The target is an HxlR family transcriptional regulator from Alphaproteobacteria.

Target sequence: MLDIKPDPYAALCPSRQIIAVIGDKWSLLIIPLLLDGPMRNAELMRAIEGISQKMLTQTLKRLEDYNLVTRRDYGEVPPRVDYRLSPLGHSLAAVISSLDNWVIENFEDMTRKQSHA

Starting nanobody, numbered sequentially along the chain: EVQLVESGGGLVQAGGSLRLFCAASGFSIRLYFMAWLRQAPGKRREWVALINRGGKAAYAKSVKDRFTISRDNAKNTVSLQMNSLKPEDTAIYFCAKVIFYLGEREESWGQGTQVTVSS

Co-folded model of the target and the binder:
């Protein structure tokens, strides 16, 4: 079996993984949504317009893999599972809030060309 | 189904006040920026006020210090307090859900509520 040459920056640059999280619209909705406490899958589906069950599951798995979200399985029958922000997830939520504020502070300048219409 | 329903419009004399309301269903407003836009007869639709998820707001120059946008995430409603109204504020006012990232544009607004300001 031939070895595939590894990307020399993959292990040394976790910021590329964070950029993938930040660049994903579903993560940018899920992370702030969990600020108010843990939520079950069905609750997340109802709160987020347009997300498919497949996309929600994939996004939650990715967030868990990056240690931004913690999945808790209560081991019950029927199953009870919820999701909550990890401490790292909380710190990322603060960054997202800062971006939201930056948009407000710069909105007029961002839309100045369009105001001619 | 996503719906935004505006209310509270009417006829008011210049200098008066009105409060507009927007009731949202089919999604949670707490996830989104929310906005008020308006369209006067023969004119393009223009933004009036924008509020982010944390409650910080921006206003068009023409309404700054006279209008206040607010949100109530528990009731899933947005409101626009309009004070010191002028005839130039006459328009249909629309509530909108706004998405800024990933190149998406606002996709939803209601049917609007008419505000008419007489001199």
């Amino acid at each position: 079996m031939l070895d595939i040459k590894p990307d020399p920056y993959a292990a040394l640059c976790p910021s590329r993984q964070i950029i993938a999280v930040i660049g994903d619209k579903w993560s940018l909705l899920i992370i702030p949504l969990l600020l108010d406490g843990p939520m079950r899958n069905a609750e997340l589906m109802r709160a987020i317009e347009g997300i498919s069950q497949k996309m929600l599951t994939q996004t939650l798995k990715r967030l868990e893999d990056y240690n931004l979200v913690t999945r808790r399985d209560y081991g019950e029958v029927p199953p009870r599972v919820d999701y909550r922000l990890s401490p790292l997830g909380h710190s990322l939520a603060a960054v997202i809030s800062s971006l939201d504020n930056w948009v407000i502070e710069n909105f007029e300048d961002m839309t100045r060309k369009q105001s001619h219409a | 189904e996503v719906q935004l329903v505006e209310s509270g419009g009417g006829l008011v004399q210049a200098g008066g006040s009105l409060r507009l309301f927007c009731a949202a269903s089919g999604f949670s407003i707490r996830l989104y920026f929310m906005a008020w836009l308006r369209q006067a007869p023969g004119k393009r639709r223009e933004w009036v006020a924008l509020i982010n998820r944390g409650g910080k707001a921006a206003y068009a120059k023409s309404v700054k210090d006279r209008f206040t946008i607010s949100r109530d995430n528990a009731k899933n409603t947005v409101s626009l307090q309009m004070n010191s109204l002028k005839p130039e504020d006459t328009a249909i006012y629309f509530c909108a859900k706004v998405i800024f990232y990933l190149g998406e544009r606002e996709e939803s607004w209601g049917q609007g509520t008419q505000v008419t300001v007489s001199s």

All structures and effects on binding described here are computed predictions, not laboratory measurements.

## Mutant 1: p.Glu104Asp

This edit shortens binder Glu104, a CDR3 residue that forms a salt bridge with target Lys25. Predicted binding verdict, p.Glu104Asp in the binder: steady. Asp104 keeps the charge but makes no lasting contact, which suggests that this bridge contributes little. The starting design remains the incumbent.

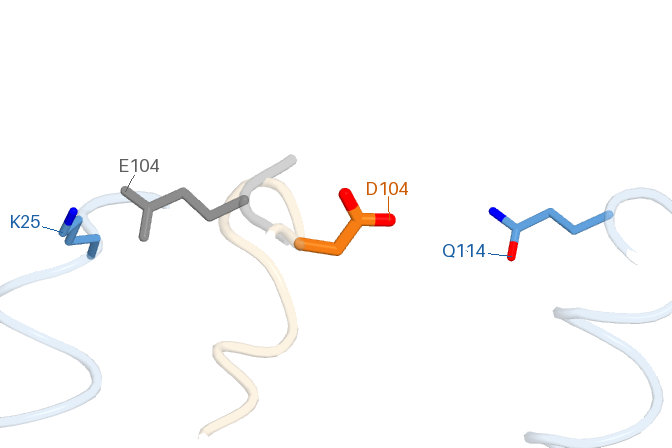
Binder p.Glu104Asp near target Lys25 and Gln114, with the old side chain in gray, the new one in orange and target residues in blue. Here and below, any dashes link polar atoms that lie close in one sampled model; only those that persist from model to model count as bonds in the text.

## Mutant 2: p.Asn52Arg/p.Leu102Asp

Binder Asn52, in CDR2, lies against target Asp100 and Ile104 and hydrogen-bonds to Asn101 and the Asp100 backbone. Binder Leu102, in CDR3, touches target Lys25. In the event of these edits, predicted affinity decreases sharply, and the incumbent stays. No reliable pose emerges, so the new contacts are unknown. Arginine may be too long for the asparagine's niche, but either edit could be responsible.

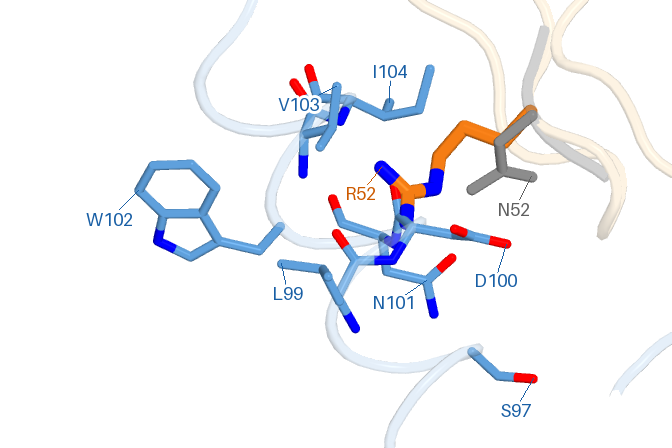
Binder p.Asn52Arg, overlaid on the incumbent's pose, near target Asp100, Asn101 and Ile104.

## Mutant 3: p.Tyr101Trp

The edit enlarges binder Tyr101, which rests on target Leu28 from CDR3. Predicted outcome of p.Tyr101Trp: leaves the complex about as stable as before. Trp101 keeps that contact and also reaches target Ile96 and Leu99, as suits a larger hydrophobic ring. The extra packing brings no clear benefit, and the edit is not kept.

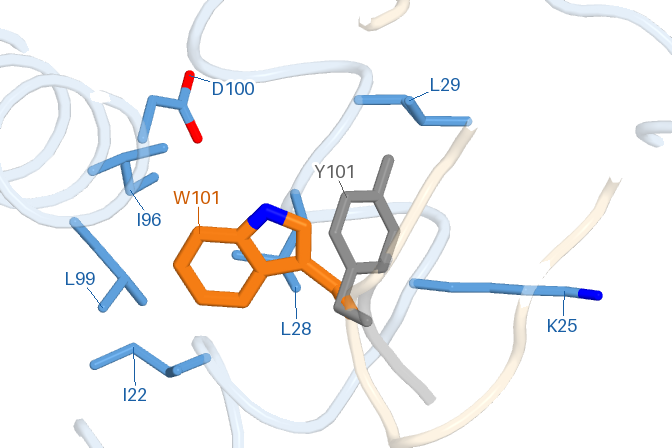
Binder p.Tyr101Trp with target Leu28, Ile96 and Leu99.

## Mutant 4: p.Leu102Val

Binder Leu102, lying against target Lys25, becomes the smaller valine. Predicted binding verdict, p.Leu102Val: steady. Val102 touches the same lysine, so a shorter nonpolar side chain seems sufficient. The incumbent keeps its leucine.

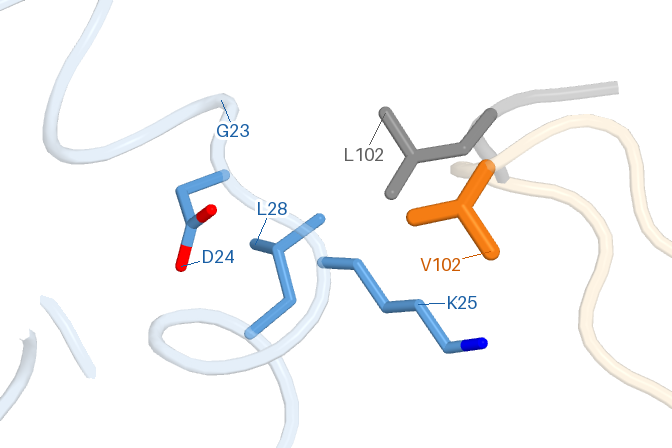
Binder p.Leu102Val beside target Gly23, Asp24, Lys25 and Leu28.

## Mutant 5: p.Lys56Arg/p.Glu104Gly

In CDR2, binder Lys56 contacts target Asn101 and Ile104 and pairs with the charge of Glu105. Binder Glu104 bridges to target Lys25. With both edits, affinity for the target is expected to increase, and this mutant becomes the incumbent.

Arg56 retains the lysine's contacts, while Gly104 has no stable partner. Binder Trp47, Ala58 and Lys61 gain contacts with target Thr111, Phe107 and Glu108, respectively, although binder Ser28, Phe100 and Leu102 lose some packing. Glycine may let CDR3 settle differently, but this mutant alone cannot separate the edits.

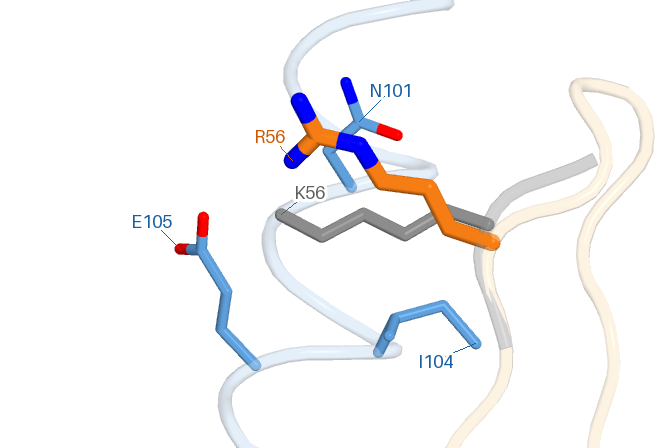
Binder p.Lys56Arg with target Asn101, Ile104 and Glu105.

## Mutant 6: p.Tyr32Asn/p.Phe33Tyr

Both edits fall in CDR1. Binder Tyr32 leans on target Leu29 and hydrogen-bonds to the Glu49 backbone, while binder Phe33 covers target Asp100 and Val103. Predicted outcome of the pair: greatly destabilizes the complex, so neither edit is kept.

Asn32 loses touch with the target. Tyr33 preserves the packing and adds hydrogen bonds to target Asp100. Losing the ring at position 32 is a plausible cause, though burying a new hydroxyl at position 33 could also be costly.

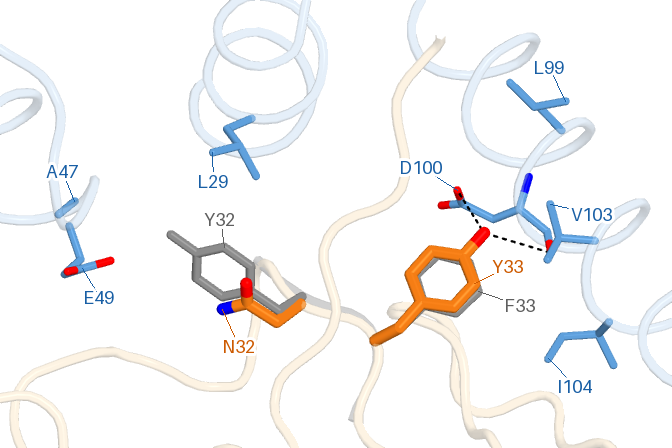
Binder p.Tyr32Asn/p.Phe33Tyr among target Leu29, Glu49, Asp100 and Val103.

## Mutant 7: p.Glu106Val

In the incumbent, binder Glu106 of CDR3 lies along target Lys25 and forms a salt bridge with it. Predicted binding verdict, p.Glu106Val: much worsened. Val106 makes no lasting contact, and binder Tyr101 moves from target Lys25 to Leu28 and Leu99. The glutamate probably anchors the loop at the lysine, which a short, uncharged side chain cannot do. Glu106 stays.

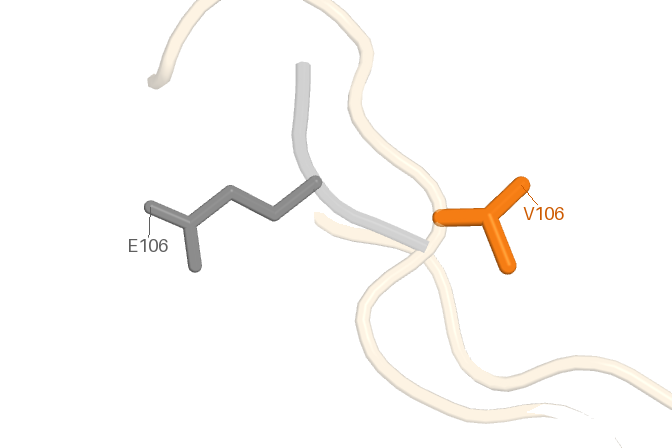
Binder p.Glu106Val, with the incumbent overlaid on the new pose and no target residue near enough to draw.

## Mutant 8: p.Glu106Tyr

The same binder glutamate, the partner of target Lys25, now becomes tyrosine. In the event of p.Glu106Tyr, predicted affinity falls steeply, and the edit is dropped. The pose shifts, Tyr106 only grazes target Phe107, and binder Trp47, Arg56 and Lys61 lose packing. Bulk and a hydroxyl appear to be no substitute for the negative charge.

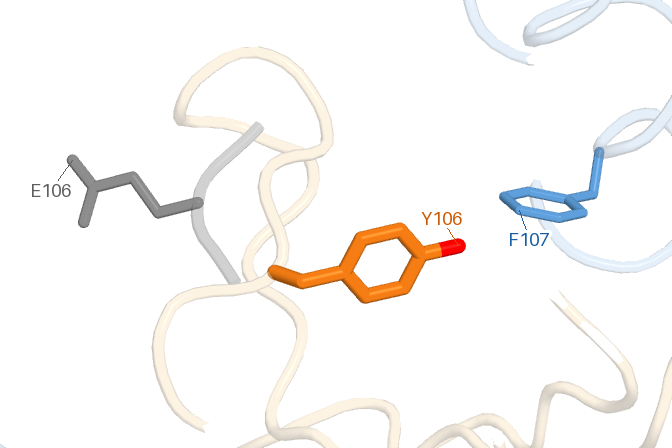
Binder p.Glu106Tyr near target Phe107, with the incumbent overlaid on the new pose.

## Mutant 9: p.Ala58Ile/p.Arg105Tyr

Binder Ala58, in CDR2, sits against target Ile104 and Phe107. Binder Arg105, in CDR3, hydrogen-bonds to target Gln114. Predicted outcome of these edits: destabilizes the complex, and the incumbent stands.

Ile58 reaches only the partners that alanine already has, and Tyr105 has no steady contact. The salt bridge from binder Lys61 to target Glu108 also goes. Crowding at position 58 or the lost hydrogen bond at 105 could account for the decline.

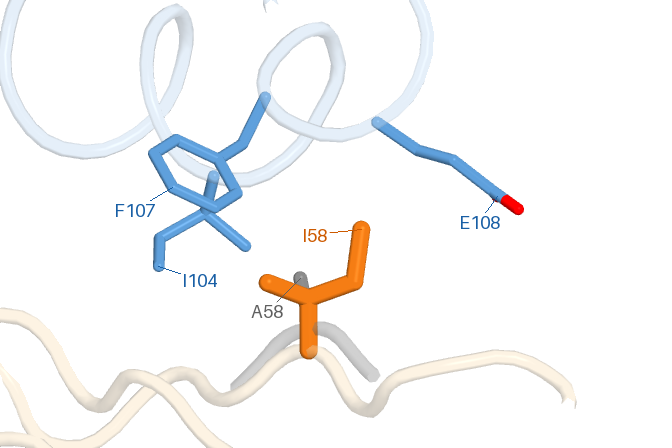
Binder p.Ala58Ile with target Ile104, Phe107 and Glu108.

## Mutant 10: p.Arg53Tyr/p.Arg56Val

In CDR2, binder Arg53 forms a salt bridge with target Asp100 and a hydrogen bond to the Leu28 backbone. Binder Arg56 bridges to target Glu105 and touches Asn101 and Ile104. Predicted binding verdict, both edits together: much worsened. The mutant cannot be placed on the target with confidence and is discarded. Removing both positive charges opposite an acidic stretch of helix may be responsible, but there are no reliable contacts to check.

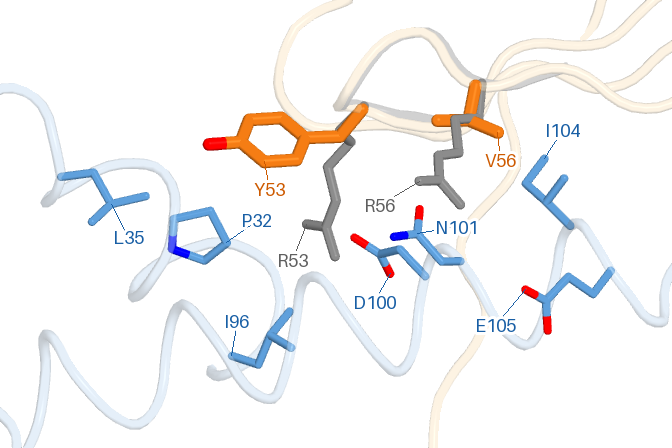
Binder p.Arg53Tyr/p.Arg56Val near target Pro32, Asp100, Ile104 and Glu105.

## Mutant 11: p.Leu50Trp/p.Arg53His

Binder Leu50, in CDR2, nestles against target Ile104 and Phe107, while binder Arg53 engages target Asp100 and the Leu28 backbone. With these edits, affinity is expected to decrease greatly, and neither is carried forward.

Trp50 keeps the leucine's partners, reaches target Glu108 and hydrogen-bonds to the Ile104 backbone. His53 hydrogen-bonds to target Asp100. However, binder Ala58 and Lys61 lose their holds on target Phe107 and Glu108. The large indole may displace its neighbors, though the histidine's share is unknown.

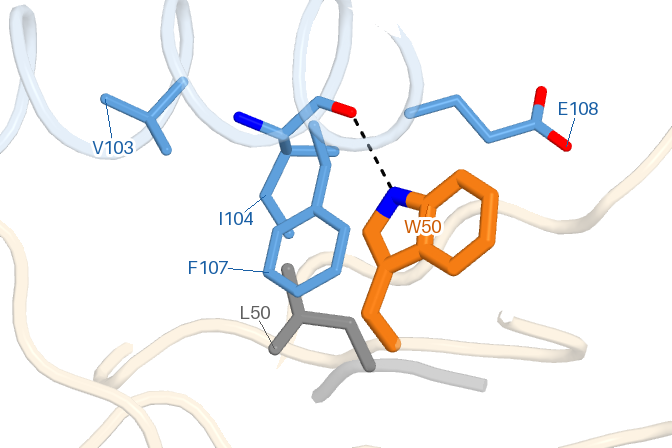
Binder p.Leu50Trp with target Val103, Ile104, Phe107 and Glu108.

## Mutant 12: p.Arg56Lys

Binder Arg56, which contacts target Asn101, Ile104 and Glu105, reverts to lysine. Predicted outcome of p.Arg56Lys: leaves the stability of the complex essentially unchanged. Lys56 preserves the salt bridge to target Glu105, so either basic residue seems to serve. This mutant differs from the start only by p.Glu104Gly, which points to the glycine as the main source of the gain in mutant 5. The incumbent retains Arg56.

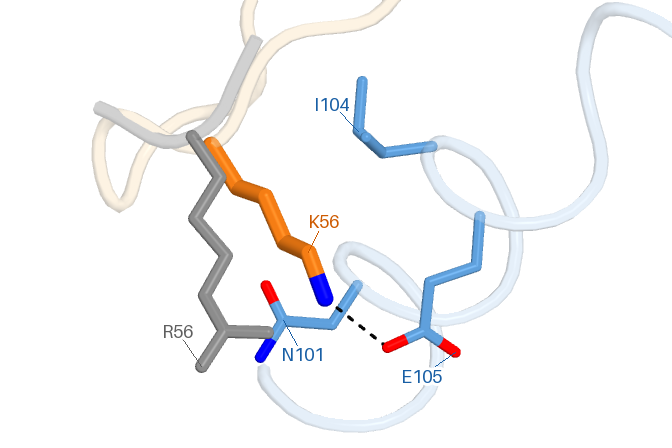
Binder p.Arg56Lys with target Asn101, Ile104 and Glu105.

## Mutant 13: p.Leu50Pro/p.Lys97Glu

Binder Leu50 touches target Ile104 and Phe107, and binder Lys97, in CDR3, forms a salt bridge with target Glu49. Predicted binding verdict, the two edits combined: steady. The incumbent is unchanged.

Pro50 meets the same hydrophobic partners, while Glu97 puts a negative charge close to target Glu49. That should repel, so the contacts do not readily explain the tolerance. A new backbone hydrogen bond between binder Ser28 and target Ala47 may partly compensate.

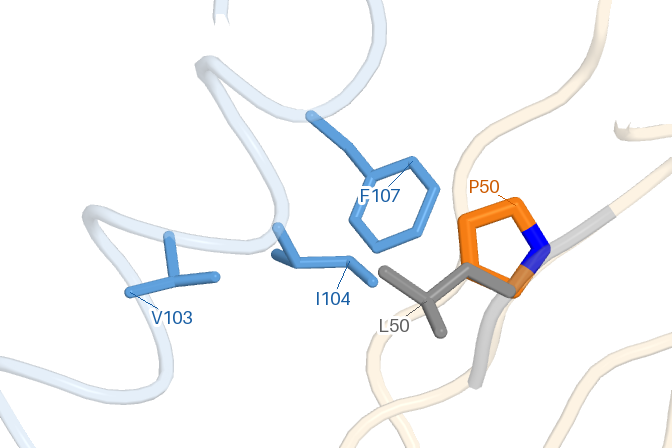
Binder p.Leu50Pro with target Val103, Ile104 and Phe107.

## Mutant 14: p.Phe100Ile/p.Glu106Asp

In CDR3, binder Phe100 spans target Val103 and Met110, and binder Glu106 pairs with target Lys25. In the event of both edits, predicted affinity drops sharply, and the mutant is set aside. Ile100 reaches only Val103, and Asp106 has no lasting contact despite its charge. Each replacement keeps the general chemistry but is shorter, so lost reach at either site is a likely cause.

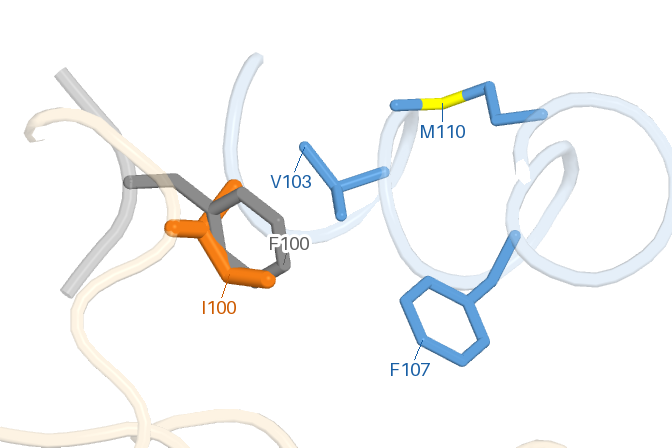
Binder p.Phe100Ile with target Val103, Phe107 and Met110.

## Mutant 15: p.Lys97Tyr/p.Tyr101Asp

Binder Lys97 bridges to target Glu49, and binder Tyr101 rests on target Lys25. Predicted outcome of this pair: strongly destabilizes the complex, so the incumbent stays. Neither new residue holds a contact, even though aspartate could in principle pair with the target lysine. Since mutant 13 tolerates losing the Lys97 bridge, bulk at position 97 or the missing ring at 101 seems the likelier explanation.

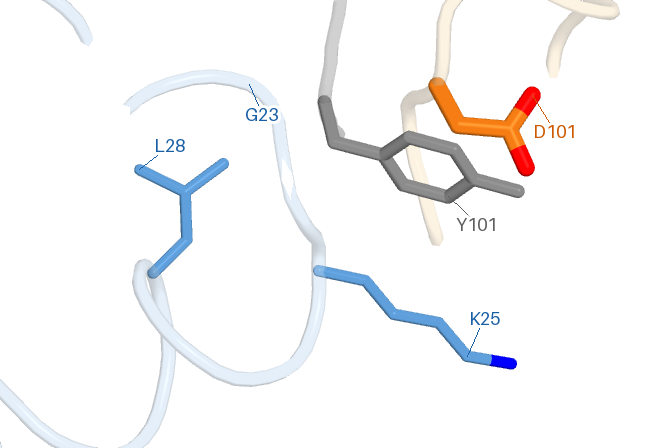
Binder p.Tyr101Asp near target Gly23, Lys25 and Leu28.

## Mutant 16: p.Arg53Leu/p.Tyr59Val

Binder Arg53 makes polar contacts with target Asp100 and the Leu28 backbone. Binder Tyr59, also in CDR2, only brushes target Phe107. Predicted binding verdict, p.Arg53Leu/p.Tyr59Val: improved. This mutant becomes the incumbent.

Leu53 settles against target Pro32, and Val59 remains marginal to the interface. Binder Arg105 gains a hydrogen bond to the backbone of target Met110. Leucine may supply nonpolar packing without the cost of stripping water from a charge, but neither edit is tested alone.

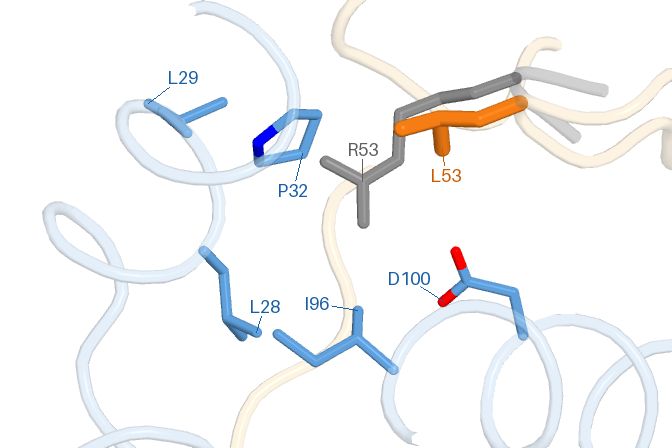
Binder p.Arg53Leu with target Leu28, Pro32 and Asp100.

## Mutant 17: p.Phe33Gly/p.Lys97Tyr

Binder Phe33 lies across target Asp100, Val103 and Ile104, while binder Lys97 pairs with target Glu49. With these edits, affinity is predicted to decrease greatly, and both are dropped. Gly33 has no steady contact, and Tyr97 replaces the salt bridge with a hydrogen bond. Removing the phenyl ring probably leaves a cavity, although Tyr97, also present in mutant 15, may contribute.

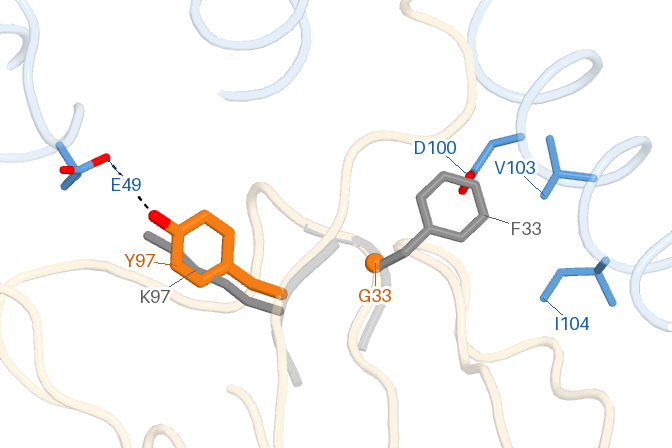
Binder p.Phe33Gly/p.Lys97Tyr with target Glu49, Asp100, Val103 and Ile104.

## Mutant 18: p.Leu31Pro

Binder Leu31, in CDR1, touches target Leu33. Predicted outcome of p.Leu31Pro: stabilizes the complex, making this mutant the incumbent. Pro31 contacts both target Leu29 and Leu33. Nearby, binder Ser28 gains packing and a backbone hydrogen bond with target Ala47, and binder Tyr32 hydrogen-bonds to the backbone of target Glu49. Proline restricts the main chain and may hold CDR1 in a shape that fits this surface.

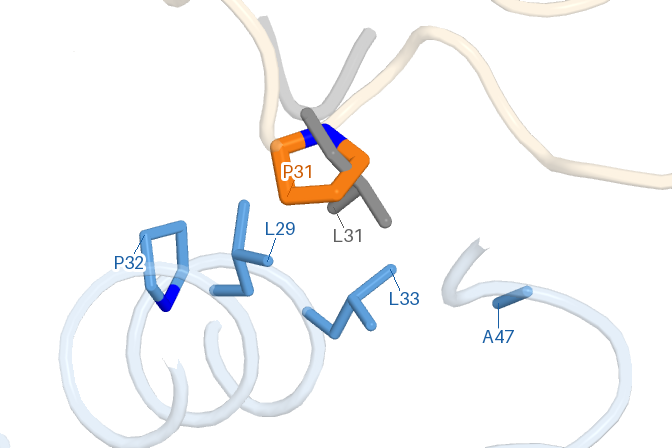
Binder p.Leu31Pro with target Leu29, Pro32, Leu33 and Ala47.

## Mutant 19: p.Phe100Ile/p.Gly104Tyr

Binder Phe100 contacts target Val103 and Met110, while binder Gly104 scarcely reaches target Gln114. Predicted binding verdict, both edits in the binder: much worsened. Neither is kept.

Ile100 again misses Met110. Tyr104 lies against target Lys25 and hydrogen-bonds to it, but binder Ile99 loses that lysine and binder Trp47 loses target Thr111. The smaller side chain at 100, the loss of glycine's flexibility, or both may be to blame.

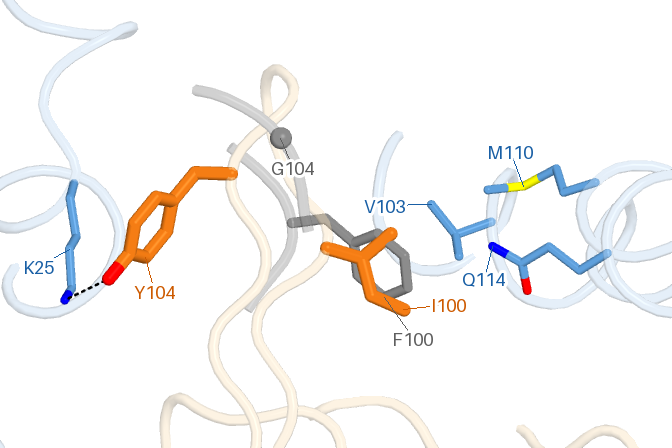
Binder p.Phe100Ile/p.Gly104Tyr with target Lys25, Val103, Met110 and Gln114.

## The final design

The best design is mutant 18, which carries p.Leu31Pro/p.Arg53Leu/p.Lys56Arg/p.Tyr59Val/p.Glu104Gly. Its predicted binding is far better than that of the start, and its interface is modelled with confidence.

Final sequence: EVQLVESGGGLVQAGGSLRLFCAASGFSIRPYFMAWLRQAPGKRREWVALINLGGRAAVAKSVKDRFTISRDNAKNTVSLQMNSLKPEDTAIYFCAKVIFYLGGREESWGQGTQVTVSS

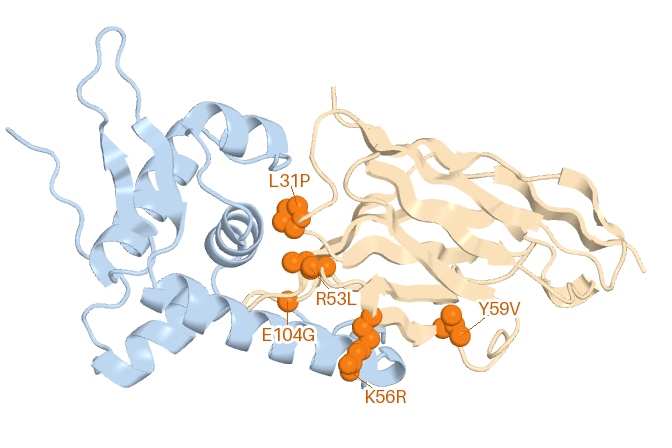
The whole final complex, with the target in pale blue, the binder in pale orange and side chains that differ from the start as orange spheres.

## What the predictions favor

The predictions favor well-fitted nonpolar cover for target Val103, Ile104, Phe107 and Met110. The binder supplies it with aromatic rings at 33, 47 and 100 and smaller side chains at 50 and 58, with Asn52 adding hydrogen bonds alongside. Against target Leu29, Pro32 and Leu33, the favored binder combination is Pro31, Tyr32 and Leu53, of which only the proline is tested alone.

The clearest charge preference is for binder Glu106 opposite target Lys25, with glycine favored nearby at binder position 104. Either lysine or arginine at binder position 56 suits target Glu105, whereas the salt bridges of binder Arg53 and Lys97 appear replaceable.

The predictions argue against replacing Glu106. On the less certain evidence of paired edits, they also argue against removing the binder's rings at 32, 33, 100 and 101, or adding bulk at 50, 52, 58 and 97. Extra contacts alone do not ensure better predicted binding.